The target is leucine-rich repeat-containing protein 40-like isoform X2 from scallops (Pectinidae), possibly a single domain of it.

Target sequence: MAAEAALVAQRLQEAQENNKIELNMSDNKLSEFPEEMSEMTDIQTLDISKNQFTCLPDVVYQYSKLHRLKLDHNHISDIDVERLIQMSSLQEVDLRGNPLSPEAKCRLQESSIKVLLDRPEEGDS

Starting minibinder sequence: SMSLLEQVRRLRRRTQRYIRRLERAGSSGRTRRNLATARRIFRILSRMAERLEAVERAVRAGDKSSRLSKSDEKIMRYIFSLLQKAFAELEQ

Structure prediction before any mutation:
């Protein structure tokens, strides 16, 4: 609790120091995003890997300058793929280690975004 | 009403006193973890105070464009609230 909160505070301070362009919130047992994160509209790189998210926080879709998004090693099962694909600046998404549906994986692979995914289940190939 | 800078300075002083108490109390696994966390809190507060002091100096010198934006202030107050909660937990 205290150690995790202090680390989150450090990462937010570091983001402010780099003009809110890069935010690394990985490995913090997060399951939701604070509403204050909507103020960080200039983010280009977001790492929220190794947390406890079950869905992509809505505020992330508002980061119009986001280029790289690390979501690996969460519990994301449903993601609004069409909304993600419509993020015009997004170039790379890491979704490895999440329980995504085969349909979501297929749709993501059809997009122009570089998407890192787990390899297909044995029975699917 | 106390300014954010004075609130930051006050919590920094409390954190430093806590760190000195733990350093005198000797070493255990729990003390080591609490000390590492308290030192992180102290570093964050020190950098925050330094930034707020720089903003104050610039504004007093006539550079009003150096004022924190509403967005930056909101994020900074959130960071401070996290540190208050973290430190309160350490003291428990």
């Amino acid at each position: 609790m205290a150690a995790e909160a202090a680390l989150v505070a450090q990462r937010l301070q570091e983001a402010q120091e780099n003009n809110k362009i890069e935010l690394n919130m990985s490995d913090n047992k997060l399951s939701e995003f604070p509403e204050e994160m909507s103020e960080m509209t200039d983010i280009q790189t977001l790492d929220i890997s190794k947390n406890q998210f079950t869905c992509l926080p809505d505020v992330v879709y508002q980061y119009s300058k986001l280029h790289r998004l690390k979501l690996d090693h969460n519990h994301i099962s449903d993601i609004d793929v069409e909304r993600l694909i419509q993020m015009s600046s997004l170039q790379e998404v890491d979704l490895r280690g999440n329980p995504l549906s085969p349909e979501a994986k297929c749709r993501l692979q059809e997009s122009s975004i570089k998407v890192l995914l787990d390899r297909p289940e044995e029975g699917d190939s | 009403s106390m300014s954010l800078l004075e609130q930051v300075r006050r919590l920094r002083r409390r954190t430093q006193r806590y760190i000195r108490r733990l350093e005198r109390a000797g070493s255990s696994g729990r003390t080591r973890r609490n000390l590492a966390t308290a030192r992180r809190i102290f570093r964050i507060l020190s950098r925050m105070a330094e930034r707020l002091e720089a903003v104050e100096r610039a504004v007093r010198a006539g550079d009003k464009s150096s004022r924190l934006s509403k967005s930056d202030e909101k994020i900074m107050r959130y960071i401070f609230s996290l540190l208050q909660k973290a430190f309160a937990e350490l003291e428990q």

All the structures and binding outcomes described here are computational predictions, not experimental measurements.

The first design makes the changes S71H+K74Y in the binder's third helix. S71 hydrogen-bonds to the side chain and backbone of the target's E39, and K74 forms a salt bridge with the same glutamate. The pair is expected to reduce affinity. H71 keeps a hydrogen bond but loses the backbone one, and Y74 merely rests against E39. Weaker polar pairing with this acid is a plausible cause, though the two changes cannot be separated.

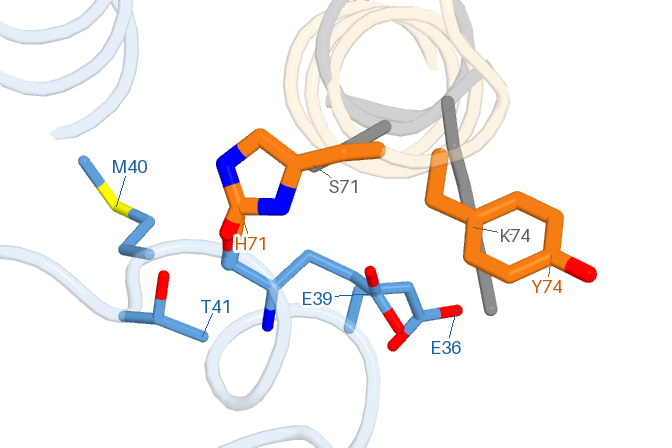
S71H+K74Y near target E36, E39, M40 and T41, with old side chains in gray, new ones in orange and target residues in blue. Only one of the repeated predictions is pictured each time, with dashes for its possible hydrogen bonds; only those that persist from model to model count as bonds in the text.

Again from the starting binder, R51H+K74W replaces a second-helix arginine that grazes target Q16, along with the lysine paired with target E39. This design is inferior by the score. H51 has no stable partner, and W74 lies against target P34, E36 and M37, while the binder's I75 and Y78 lose some of their packing. The large ring may disturb its neighbors as well as costing the salt bridge. The starting binder remains the running best.

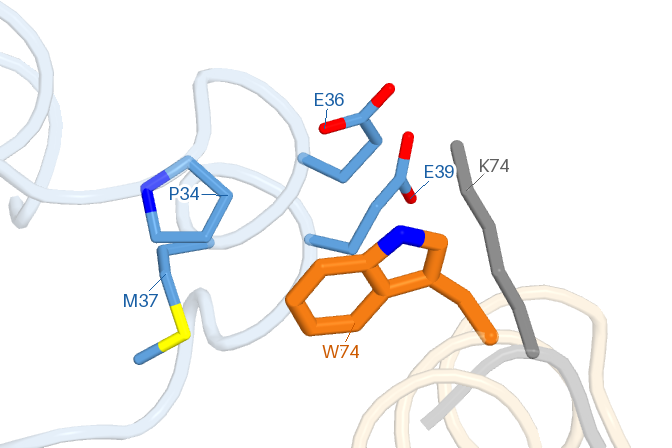
K74W beside target P34, E36, M37 and E39.

S81R lengthens a third-helix serine that has no lasting contact with the target. The predicted effect is positive, and this becomes the running best. R81 forms a salt bridge with target E36, so the gain probably comes from bringing a positive charge within reach of an acidic patch.

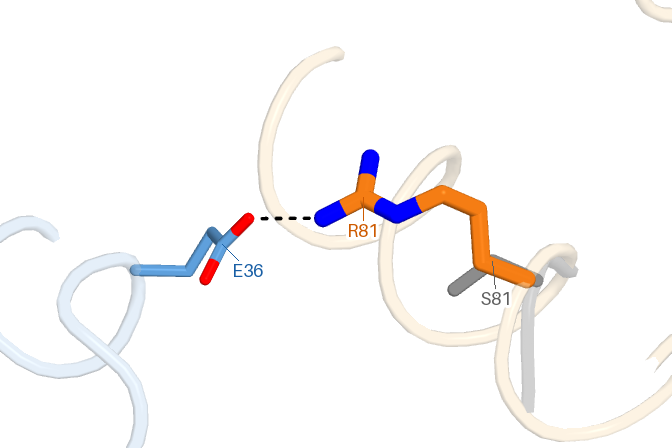
S81R with target E36.

I75W+Y78I alters the middle of the third helix, where I75 touches target Q16, E39 and M40, and Y78 touches target L12, P34 and E36. The calculation favors the pair, and both are carried forward. W75 spreads across target L12, A15, Q16, K20 and M40, while I78 sits against E36, E39 and M40. The binder's R51 now engages target Q16 and E17, although K74 loses its salt bridge. The broad indole may cover this partly nonpolar surface better, with the smaller residue at 78 making room, but neither change is tested alone.

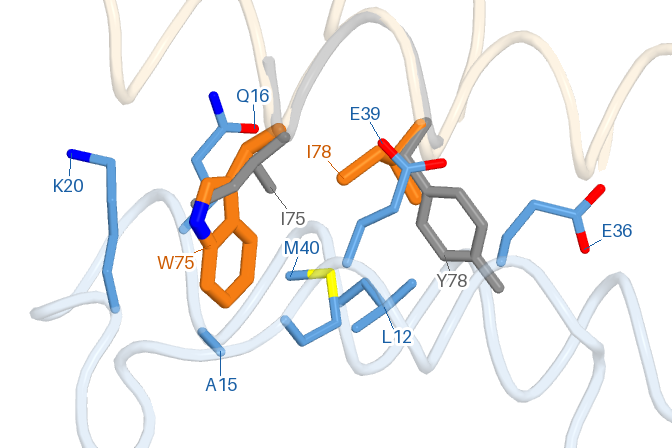
I75W+Y78I, with the old binder laid onto the new pose, among target L12, A15, Q16, K20, E36, E39 and M40.

R51Q removes the charge from the binder arginine that now hydrogen-bonds to target Q16 and forms a salt bridge with E17. The predicted effect is neutral, so R51 stays. Glutamine hydrogen-bonds to both residues, which suggests that an uncharged polar group can do the job here.

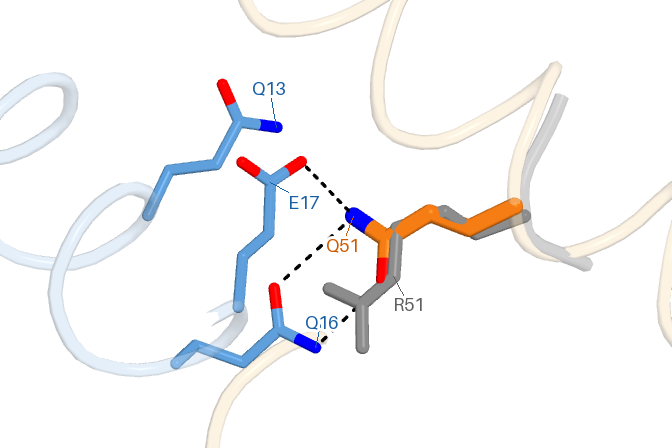
R51Q beside target Q13, Q16 and E17.

Y18F+S27N changes a residue in the binder's first helix and another in the following loop, neither in regular contact with the target. The score is essentially level, and the pair is not kept. The new side chains also stay clear of the interface, which presumably explains the indifference.

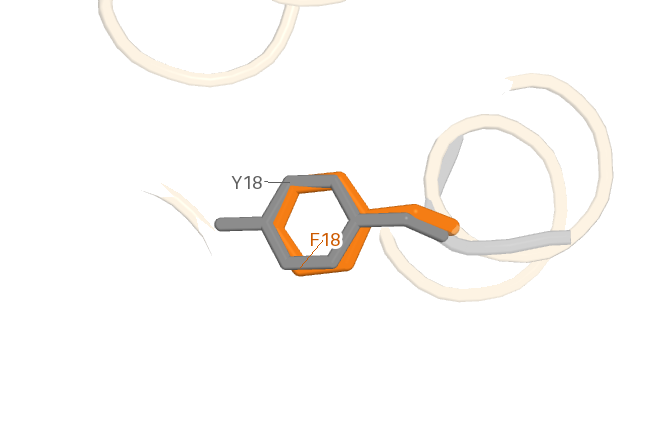
Y18F, with no target residue close enough to be drawn.

Near the binder's C terminus, L90T replaces a leucine lying against target A2. Affinity is expected to be about the same, and the leucine is retained. Threonine only brushes A2, so this peripheral contact seems to contribute little.

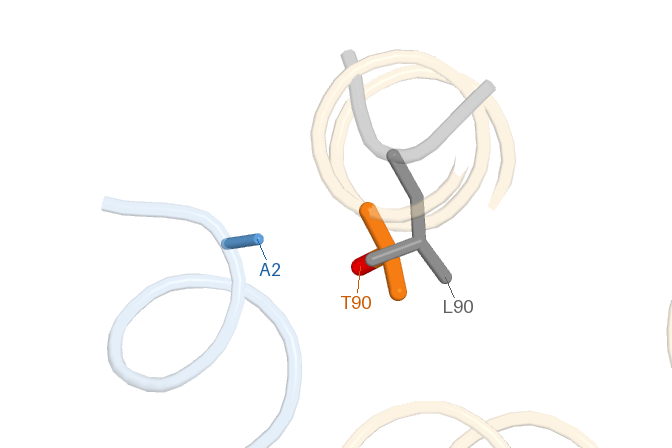
L90T next to target A2.

L82E+E89D involves two third-helix residues. L82 sits against target A5, V8, A9 and P34, while E89 touches target M1 and A2 and hydrogen-bonds to the A2 backbone. The design is strongly disfavored by the calculation. E82 reaches only V8 and A9, D89 loses the hydrogen bond, and the binder's T37 and R47 give up packing on the second helix. Putting a carboxylate on a nonpolar patch is the likelier problem, since it is costly to strip of water, but D89 may contribute.

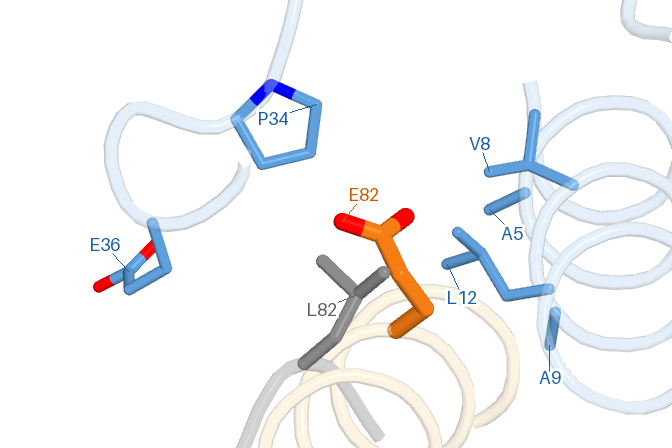
L82E among target A5, V8, A9, L12, P34 and E36.

Q7K+R51Q combines a change at a first-helix glutamine outside the interface with another replacement of the arginine that holds target Q16 and E17. The calculation shows no clear preference, and the running best stands. K7 finds no partner, and Q51 again hydrogen-bonds to both residues, consistent with its behavior alone.

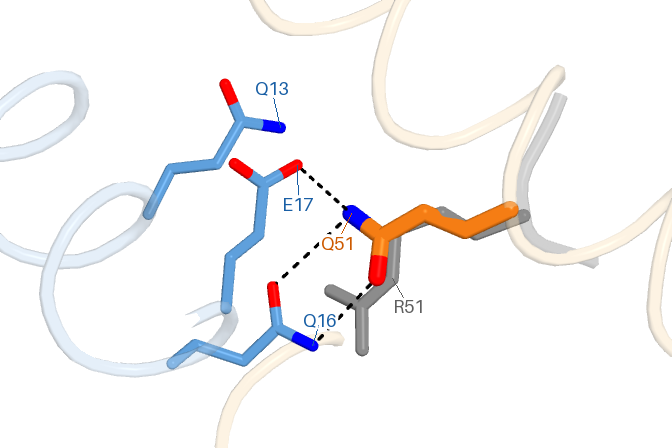
R51Q, from Q7K+R51Q, with target Q13, Q16 and E17.

K74R swaps a binder lysine that, in the running best, leans on target E39 and hydrogen-bonds to its backbone. Little change in affinity is predicted, so lysine stays. Arginine preserves the backbone hydrogen bond, and either long, basic side chain appears adequate.

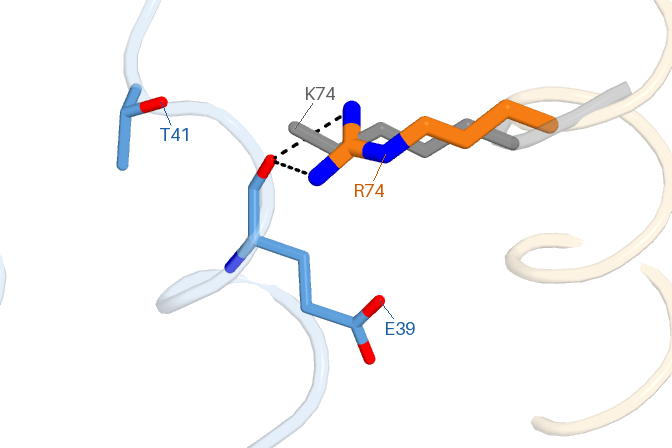
K74R near target E39 and T41.

In I41L+E89Q, the second-helix isoleucine is only just in reach of target A6, and the glutamate contacts target M1 and A2. The design is comparable by the score and is set aside. L41 settles against A6 without evident benefit, and Q89 keeps the hydrogen bond to the A2 backbone, suggesting that the charge at 89 is dispensable.

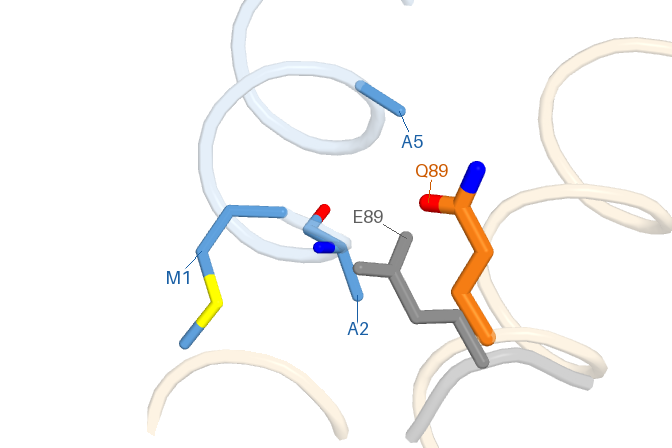
E89Q beside target M1, A2 and A5.

I79W+L82A enlarges the binder residue touching target L12 and Q13 and shrinks the one covering A5, V8, A9 and P34. The predicted effect is strongly negative. W79 gains no new partners, A82 scarcely reaches the target, and the binder's I44, R47 and R51 lose contacts with target Q13 or E17. Alanine probably leaves the nonpolar patch underfilled, and the tryptophan may push the second helix away. Either or both could be responsible.

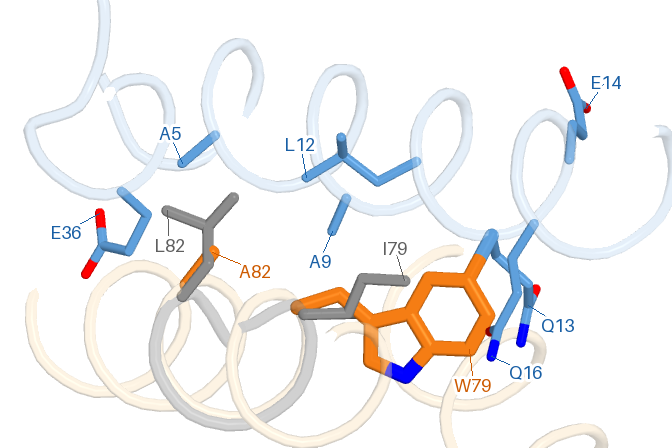
I79W+L82A with target A5, A9, L12, Q13, E14, Q16 and E36.

I78V+L82I trims the binder isoleucine on target E36, E39 and M40 and reshapes the leucine on A5, V8, A9 and P34. This is expected to enhance affinity, and it becomes the running best. V78 keeps the same partners, while I82 shifts from V8 and A9 toward E36, still touching A5 and P34. These compact, β-branched side chains may seat the helix more snugly, although the contacts alone do not explain the gain.

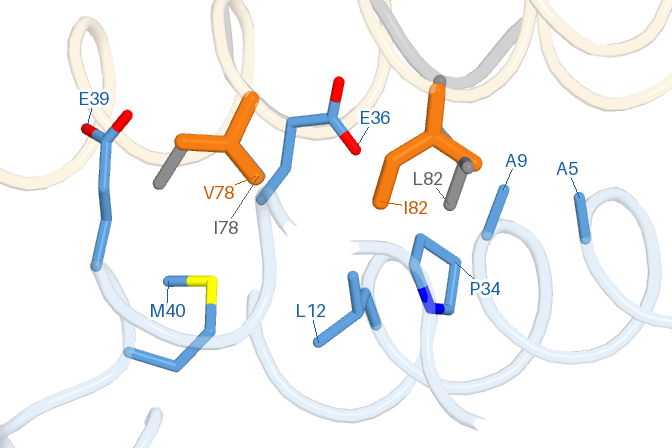
I78V+L82I against target A5, A9, L12, P34, E36, E39 and M40.

R40M+M48L acts on the binder's second helix, where R40 lies along target A6 and L7 and hydrogen-bonds to Q10, and M48 skims target Q13. The predicted effect is negligible, and neither change is kept. The new methionine touches only A6, and L48 remains marginal. A new salt bridge from binder K74 to target D42 and added packing of I82 on target A9 may offset the losses.

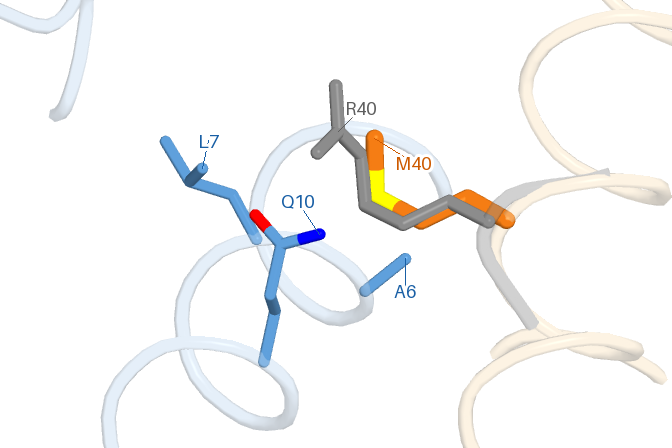
Binder change R40M beside target A6, L7 and Q10.

R43M+E89K replaces a binder arginine that hardly reaches target Q10 and the glutamate bonded to the backbone of target A2. The score hardly distinguishes this from the running best, which stays. Neither new residue holds a contact, so the hydrogen bond at this end of the interface appears expendable.

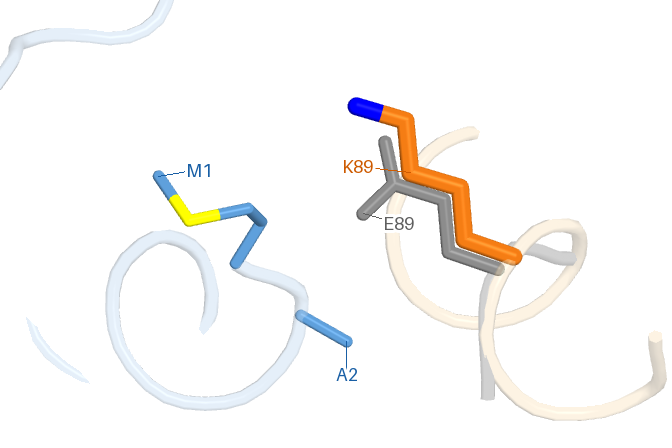
E89K near target M1 and A2.

I44L+I82Y changes an isoleucine on each contacting helix. I44 lies against target A9, Q10 and Q13, and I82 against A5, P34 and E36. The design is far inferior by the score. L44 loses its packing on Q13, and Y82 extends over A5, V8, A9, L12 and P34. The binder's R47, K74 and K85 lose interactions with target E17, E39 and E35, respectively, as though the ring is accommodated by shifting the whole binder.

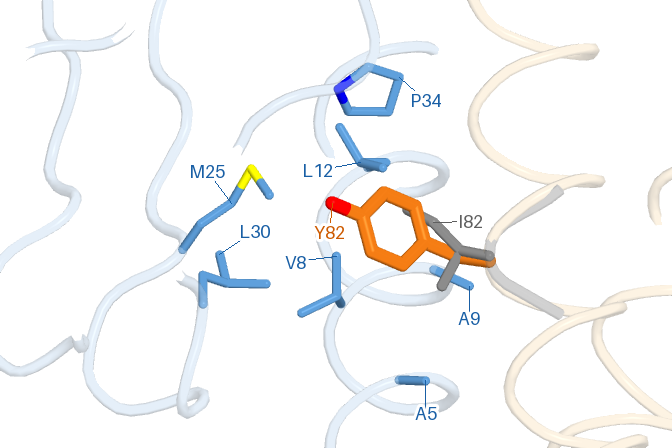
I82Y, from I44L+I82Y, with the old binder laid onto the new pose, near target A5, V8, A9, L12, M25, L30 and P34.

I82Y alone replaces that same isoleucine on target A5, P34 and E36. It is expected to reduce affinity, though less severely than the pair, which suggests that I44L adds to the damage. Tyrosine again touches more of the target, but the binder's K74, V78 and R81 rearrange their contacts around target E39. The ring is probably too bulky for the preferred fit, and the isoleucine stays.

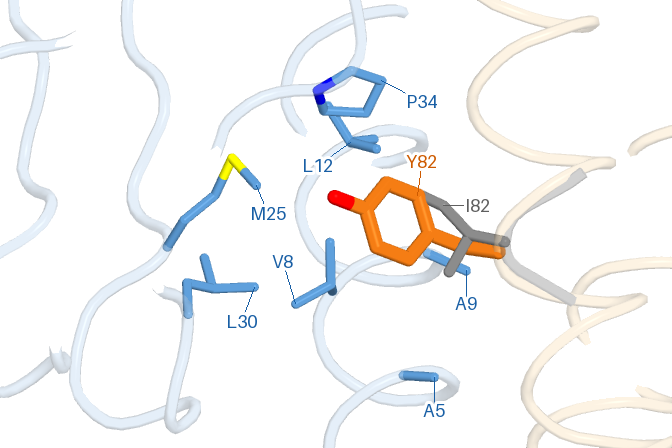
I82Y alone, with the old binder laid onto the new pose, near target A5, V8, A9, L12, M25, L30 and P34.

R81S restores the original serine in place of the binder arginine, which now forms its salt bridge with target E39. The predicted effect is neutral, and R81 is retained. Serine touches and hydrogen-bonds to target E36, a contact it lacks in the starting binder. The arginine's earlier advantage thus seems to depend on the surrounding residues.

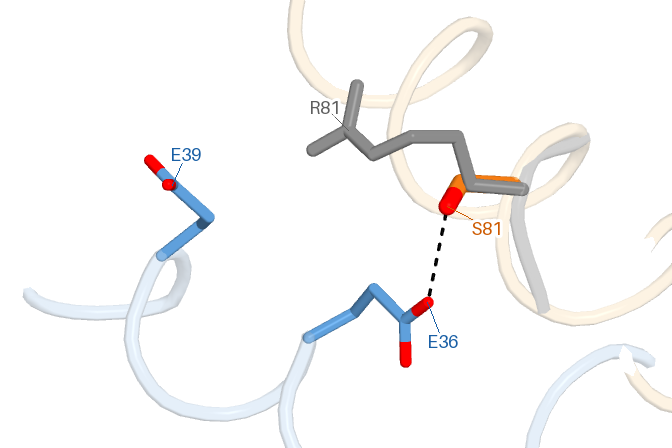
R81S with target E36 and E39.

The best design overall carries W75, V78, R81 and I82 where the starting binder has I75, Y78, S81 and L82. It is far superior to the start by the score, and its interface is predicted with confidence.

Its sequence is: SMSLLEQVRRLRRRTQRYIRRLERAGSSGRTRRNLATARRIFRILSRMAERLEAVERAVRAGDKSSRLSKSDEKWMRVIFRILQKAFAELEQ

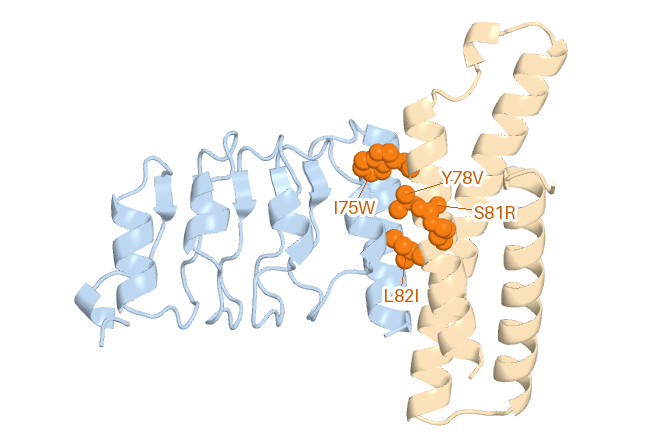
The final complex, with the target in pale blue, the binder in pale orange and side chains that differ from the start as orange spheres.

For this target, the predictions favor a binder whose second and third helices cover the N-terminal helix and the stretch from P34 to M40. The core is hydrophobic: tryptophan at binder position 75 over target L12, A15 and M40, a small branched residue at 78, and a medium aliphatic one at 82, with isoleucine retained at 44 and 79. Position 82 looks the most demanding, since tyrosine is disfavored on its own and designs containing glutamate or alanine there fare very poorly. Tryptophan at 79, leucine at 44 and aromatic rings at 74 appear only in disfavored pairs and are best treated with caution.

Around that core, the predictions favor polar, mostly basic side chains facing the target's acids: binder R47 and R51 toward E17, and K74, R81 and K85 toward E35, E36 and E39. Not every charge is needed, as glutamine serves at 51 and serine at 81 once the core is repacked, and positions 89 and 90 tolerate several substitutions. The calculated preference is for a well-fitted core, and simply touching more of the target does not ensure one.